Designing a minibinder against PhrA

A histidine in a loop of the target marks one end of this site, where a loop and a helix of the binder meet it. The target is the putative molybdenum transport ATP-binding protein (photorepair protein PhrA) from Gammaproteobacteria. Every structure here is computed, and so is every verdict on whether binding rises, falls or holds; nothing is measured.

Target sequence: MTLFGRRRGSGETIWDIKKHIGYVSSSLHLDYRVSTTVRNVILSGYFDSIGIYQAVSDRQQKLVQQWLDILGIDKRTADVPFHSLSWGQQRLALIVRALVKHPTLLILDEPLQGLDPLNRQLIRRFVDVLISEGETQLLFVSHHAEDAPACITHRLEFVPDGDLYRYALTKIN

Starting binder sequence: HARAAIFIDLTNASPKQEKQFYRLLADALEEWLEDPGMTLEEIVREVAEEMEENPDEEDDDDLTAEEYGLEFQRRLAAYRRR

Co-folded model of the target and the binder:
């Protein structure tokens, strides 16, 4: 399979300099079935896998612990089954999982769907801090204009115009 | 500054427009991954312009907008594993 055009076998490969994209959607979350801990779900982001089948370095463990501390997830909670968390906390852990390799672009597709108001605000605020203080760019896709976090720099809208479709890409500052 | 955070507001998008958006975005991001010269804003603008220029274009498959979103996810996940 050559999806996205990857080459193999060279000594110095494009893998060492390629852009990374993190992706999370409400549909991905619905289909995410694991029996492991919150900690291991986040760690699995280093391997782009469901589950962990490679050695985890001390550095990876420390970095994930820093993420858990930022999220306010204590050590007891980090070691409970992932699916015992609230739906919103599960969503947040999956966002962090997508971030561990420091992607150039994070795509959040309906990231607030199915969440109660408190968790919608929590995740919106987390995204604000993440994007405002880091170098990761963001695509945030939603059917609800009020979902937009404060960090948004541009908005793409589909504007009805009779039988025609228009778009408006607006810079926000 | 070159850092972009783009909100894609699908509130007024039809299911057809959503399918078109995901398809064109996936194609554009595949090109972006191979060519570092484009910015995120340029990619989104090109997708939107293509949609405006071809508003009645239909895909000849039966996939829904949600199914296109899942296919987009699968394409990106395969890329990240490589």
């Amino acid at each position: 399979m050559t999806l996205f055009g990857r080459r193999r076998g060279s000594g110095e490969t494009i893998w060492d300099i390629k852009k990374h994209i993190g992706y999370v959607s409400s549909s991905l979350h619905l289909d995410y079935r694991v029996s492991t801990t919150v900690r291991n779900v986040i760690l699995s982001g280093y391997f782009d896998s469901i589950g962990i089948y490679q050695a985890v370095s001390d550095r990876q463990q420390k970095l994930v612990q820093q993420w858990l501390d930022i999220l306010g997830i204590d050590k007891r909670t980090a070691d409970v089954p992932f699916h015992s968390l609230s739906w919103g906390q599960q969503r947040l852990a999956l966002i962090v999982r997508a971030l561990v390799k420091h992607p150039t672009l994070l795509i959040l597709d309906e990231p607030l769907q199915g969440l109660d108001p408190l968790n919608r605000q929590l995740i919106r605020r987390f995204v604000d801090v993440l994007i405002s203080e880091g170098e990761t760019q963001l695509l945030f896709v939603s059917h609800h204009a009020e979902d937009a976090p404060a960090c948004i720099t541009h908005r793409l809208e589909f504007v009805p115009d009779g039988d025609l479709y228009r778009y408006a890409l607006t810079k926000i500052n | 500054h070159a850092r972009a955070a783009i909100f894609i507001d699908l509130t007024n998008a039809s299911p057809k427009q959503e399918k078109q958006f995901y398809r064109l975005l996936a194609d554009a991001l595949e090109e972006w991954l191979e060519d570092p010269g484009m910015t995120l804003e340029e990619i989104v603008r090109e997708v939107a312009e293509e949609m405006e220029e071809n508003p009645d274009e239909e895909d000849d498959d039966d996939l829904t907008a949600e199914e296109y979103g899942l296919e987009f996810q699968r394409r990106l996940a395969a890329y990240r594993r490589r």

The 82-residue binder threads its strand between target strands L138–S142 and H154–L156, pairing with both backbones, and surrounds it with three helices. Each mutant changes the binder and is compared with the working design, the best so far.

1. By the model's reckoning, G69R/R80L is a stronger binder than the starting sequence. In helix 3, glycine only grazes target Y23, whereas arginine forms a salt bridge with target D109 and hydrogen-bonds to its backbone and to S26 and S27. L80 keeps contact with target I21, giving up a salt bridge to D48 but also a like-charge clash with K101. Either mutation could contribute, and both enter the working design.

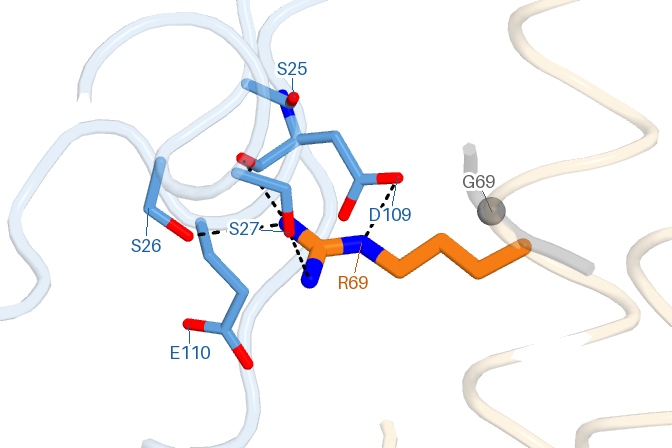
G69R near target S26, S27 and D109, with the old side chain gray, the new one orange and target residues blue. Throughout, dashed lines are the polar contacts of just the one model drawn; a bond that most other predictions lack is treated as absent in the text.

2. N12S/A13R/L33Q is worth a look, because it is predicted to impair binding. In the loop after the strand, S12 loses target P160, while R13 still touches F158. Q33, in helix 1, gains a hydrogen bond to target K19's backbone but sets a polar group against the hydrophobic I21, a possible cost. None is kept.

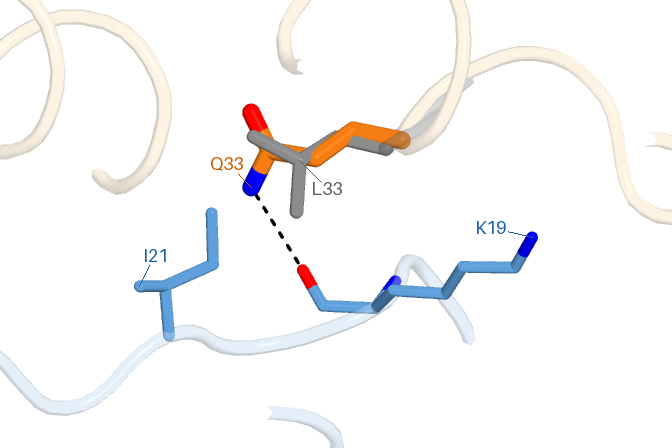
L33Q beside target K19 and I21.

3. Engineered into the working design, Q17V/Y22L/E41H preserves predicted binding. In helix 1, V17 touches target Y165 as well as F158, while L22 gives up tyrosine's hydrogen bond to target D109. H41, in helix 2, trades a hydrogen bond to target H154 for contact with L169. Gains may offset losses, and the working design stands.

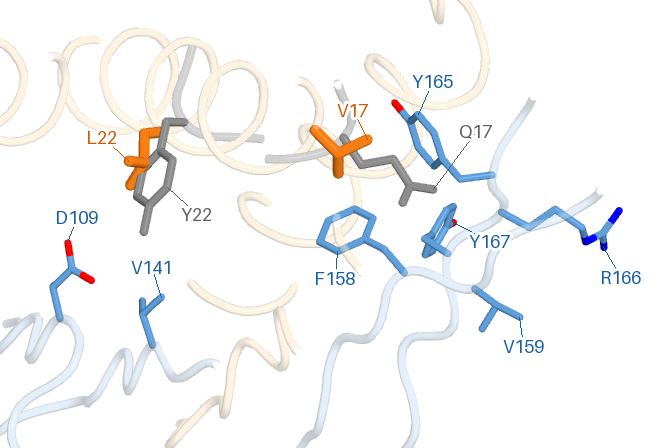
Q17V and Y22L with target D109, F158 and Y165.

4. Honestly, L10F/E52L looks like a wash in the prediction. Just past the strand, F10 meets the same target residues as leucine: V141, H143 and F158. L52, in helix 2, rests on target Y167 as glutamate does. The extra hydrophobic surface finds no new partner, and neither mutation is adopted.

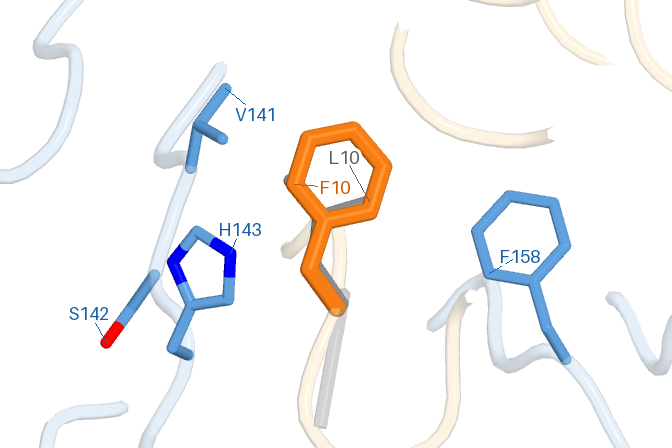
L10F among target V141, H143 and F158.

5. Versus the working design, L25I/L29A is expected to bind worse. Both sit in helix 1. I25 still meets target L139, but A29 loses leucine's light touch on target L105 and I107. Binder R69 also loses its bond to target D109's backbone, so trimming this hydrophobic face may unsettle neighboring contacts. The pair is dropped.

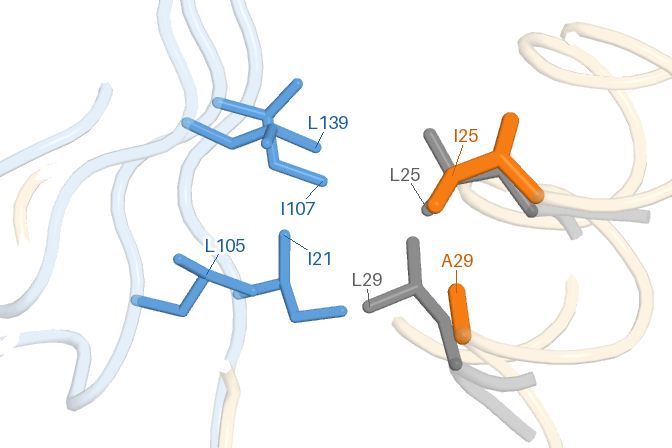
L25I and L29A facing target L105, I107 and L139.

6. The model rates R3N/R69Y a weaker binder than the working design. N3, in the loop before the strand, retains the hydrogen bond to target G134's backbone. Y69 lies against target D109 but forfeits arginine's salt bridge and hydrogen bonds. Removing the positive charge beside an acid is the likelier cause, and arginine stays at both positions.

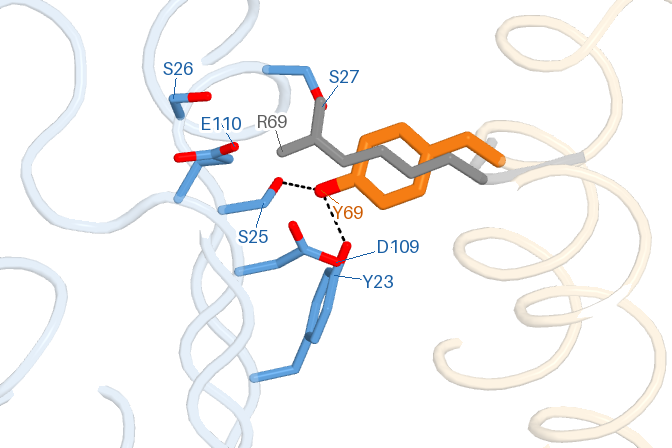
R69Y near target S26, S27 and D109.

7. A2V/A5T/E52D merits a look, because it doesn't move predicted binding. V2, near the N-terminus, only brushes target Q137. In the strand, T5 keeps alanine's backbone pairing, and its hydroxyl adds hydrogen bonds at target C151 and T153. D52 bonds to target R166's backbone. Added hydrogen bonds need not pay, perhaps because they replace bonds to water. Nothing carries forward.

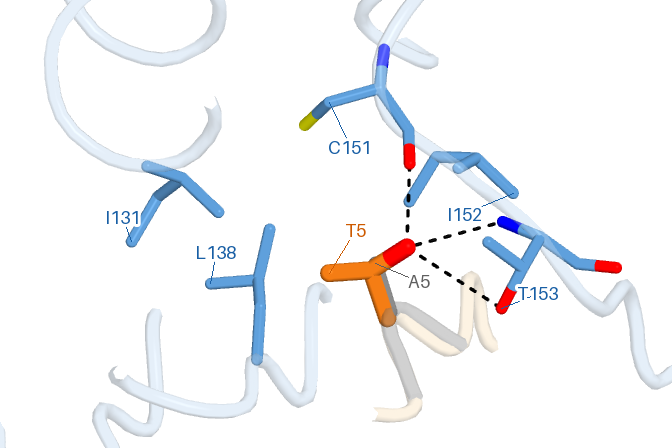
A5T beside target L138, C151 and T153.

8. Built into the working design, I8L/F72M leaves computed binding about the same. L8, in the strand, nestles among target L139, V141 and L156 just as isoleucine does. M72, in helix 3, replaces phenylalanine against target Y23. Both spots seem to accept a similar hydrophobic side chain, but the originals remain.

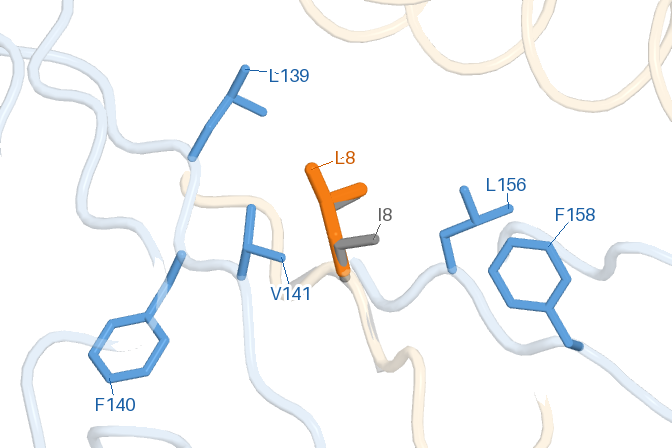
I8L among target L139, V141 and L156.

9. Frankly, the model sees A48I/E52G as a draw. In helix 2, the larger I48 reaches target L156 as well as Y167, while G52 nearly loses touch with Y167. The two may cancel, though position 52 has now taken leucine, aspartate and glycine without evident cost. The working design is unchanged.

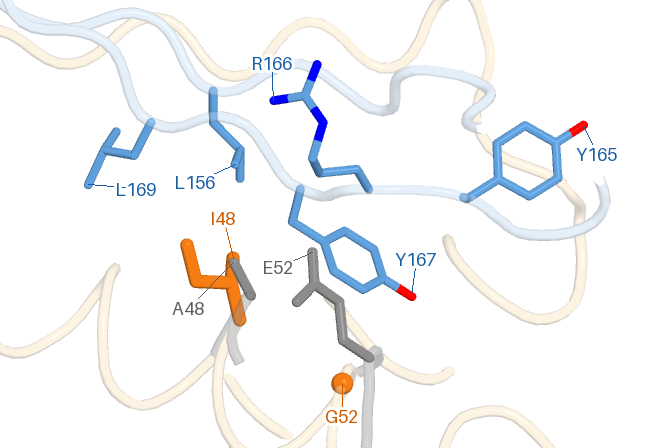
A48I and E52G near target L156 and Y167.

10. Against the working design, P36R/R69F is predicted to bind far worse. R36, in the loop after helix 1, gains a hydrogen bond to target H20, but binder W32 and D35 lose their hold on target K19. F69 touches target D109 with no charge or hydrogen bond to offer. Both disruptions may count, and the mutant is discarded.

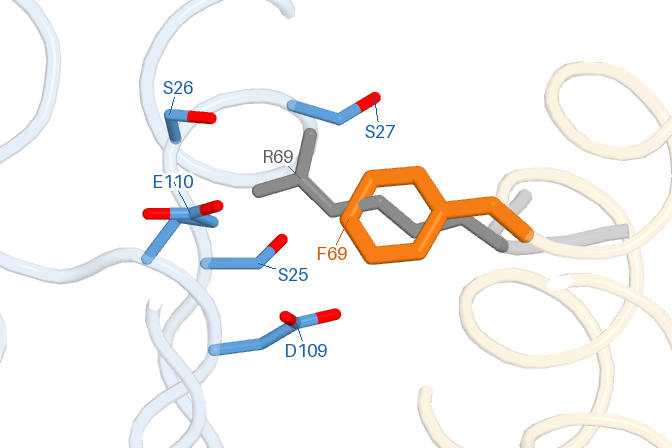
R69F near target S26, S27 and D109.

11. By the model's estimate, A5L/M51Q/F72H binds more weakly than the working design. L5 newly reaches target I131 and Q137 but leaves I152. Q51, in helix 2, hydrogen-bonds to target Y167 and loses F158, while H72 hardly meets target Y23. Crowding at position 5 or reduced hydrophobic contact at the others could be responsible. All are set aside.

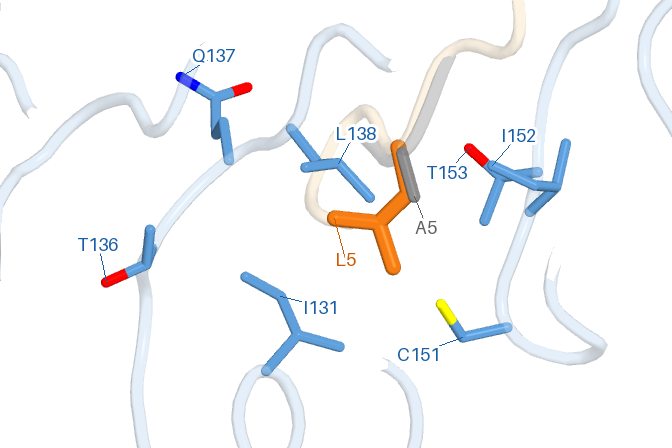
A5L among target I131, Q137, L138 and I152.

12. F7Q/L40K deserves a look, because it sharply impairs predicted binding. The strand's F7 fills a pocket lined by target F140, A145, A148 and I152. Glutamine hydrogen-bonds to target S142 and R155 but loses contact with F140. K40, in helix 2, loses target L139 and brings a charge beside L105. Polar groups probably suit these hydrophobic spots poorly, though the blame cannot be divided. Neither is kept.

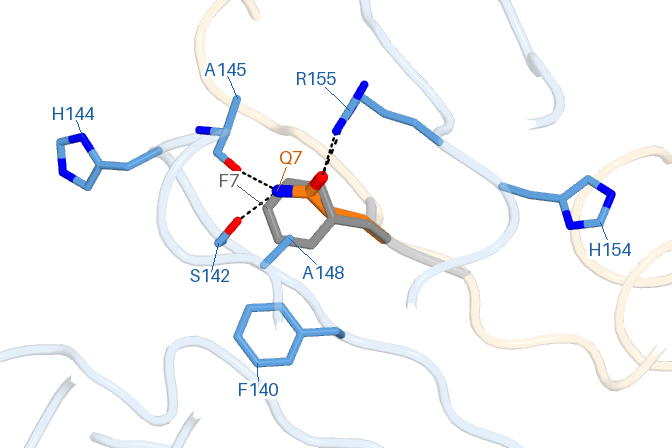
F7Q among target F140, S142, A148 and R155.

13. Introduced into the working design, Q17S/E41G/R69K loosens modelled binding. S17 scarcely reaches target F158, and G41 loses target H154. K69 keeps the salt bridge to target D109 but not arginine's hydrogen bonds to that residue's backbone or the serines. Charge alone may be insufficient, although the two shortened side chains could also explain the decline. The mutant is dropped.

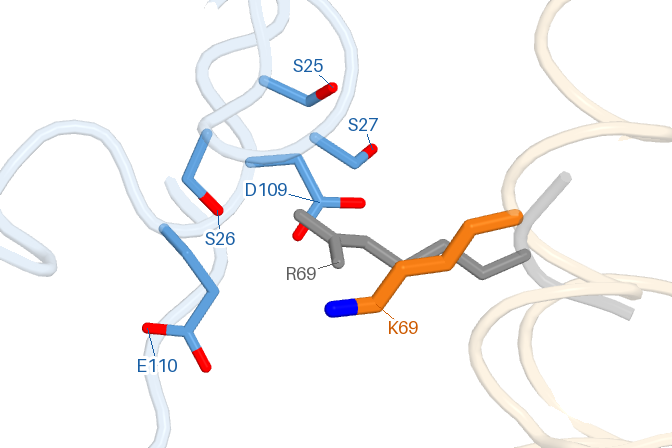
R69K near target S26, S27 and D109.

14. Honestly, F72W/Y79E looks like a step backward in the prediction. In helix 3, W72 adds target I107 to its contact with Y23, and position 79 has no lasting target contact before or after. Those contacts don't explain the loss. Binder R69 does let go of target S26 and S27, so the larger ring may disturb its neighbor. Neither mutation survives.

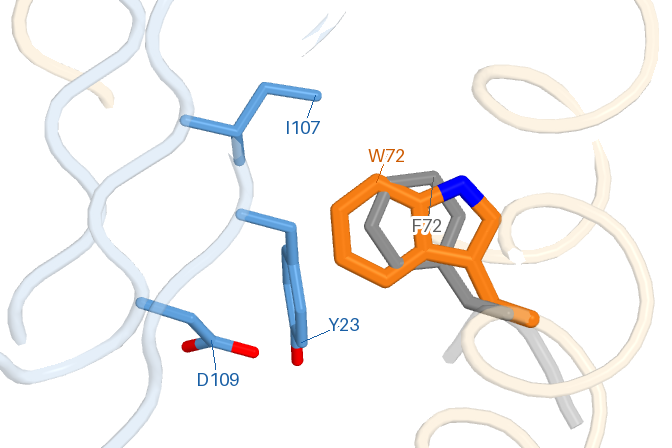
F72W with target Y23, I107 and D109.

15. Versus the working design, W32Y/P55D/Q73E is predicted to bind better. Y32, in helix 1, keeps tryptophan's contacts with target K19, I21 and L105 and adds a hydrogen bond to T104. Loop residue D55 bonds to target Y165's backbone, where proline has no steady contact. In helix 3, E73 hydrogen-bonds to target Y23 and S27 as well as glutamine's partner, S25. Adding polar bonds while retaining hydrophobic contact plausibly helps, though no mutation is isolated. All three are adopted.

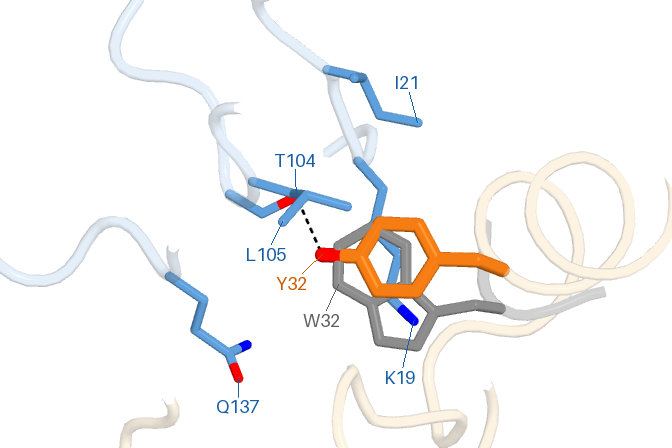
W32Y among target K19, I21, T104 and L105.

The best design overall is G69R/R80L/W32Y/P55D/Q73E, with a confidently modelled interface and better predicted binding than the start.

Final binder sequence: HARAAIFIDLTNASPKQEKQFYRLLADALEEYLEDPGMTLEEIVREVAEEMEENDDEEDDDDLTAEEYRLEFERRLAAYLRR

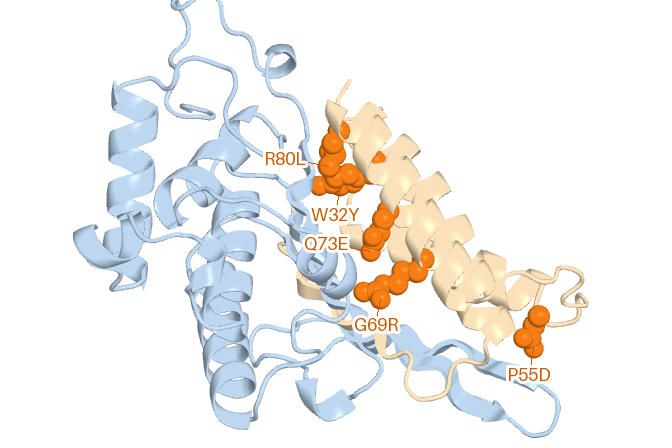
The whole final complex, with the target pale blue, the binder pale orange and side chains that differ from the start as orange spheres.

The predictions favor a binder strand paired on both sides and anchored by hydrophobic side chains: phenylalanine at 7 against target F140, isoleucine or leucine at 8, and leucine or phenylalanine at 10. Position 5 accepts alanine or threonine. On the helices, they favor leucines at binder positions 25, 29, 33 and 40, covering target I21, L105, I107 and L139, and phenylalanine or methionine at 72 against target Y23.

Among polar contacts, they favor arginine at 69 facing target D109, together with binder Y32, D55 and E73 as hydrogen-bond partners. Position 52 is permissive. Since mutations come in groups, the warnings are inferences: avoid replacing R69, shrinking L29, enlarging F72, or trading hydrophobic contact at 7, 33, 40 or 51 for polar groups, even when new hydrogen bonds appear.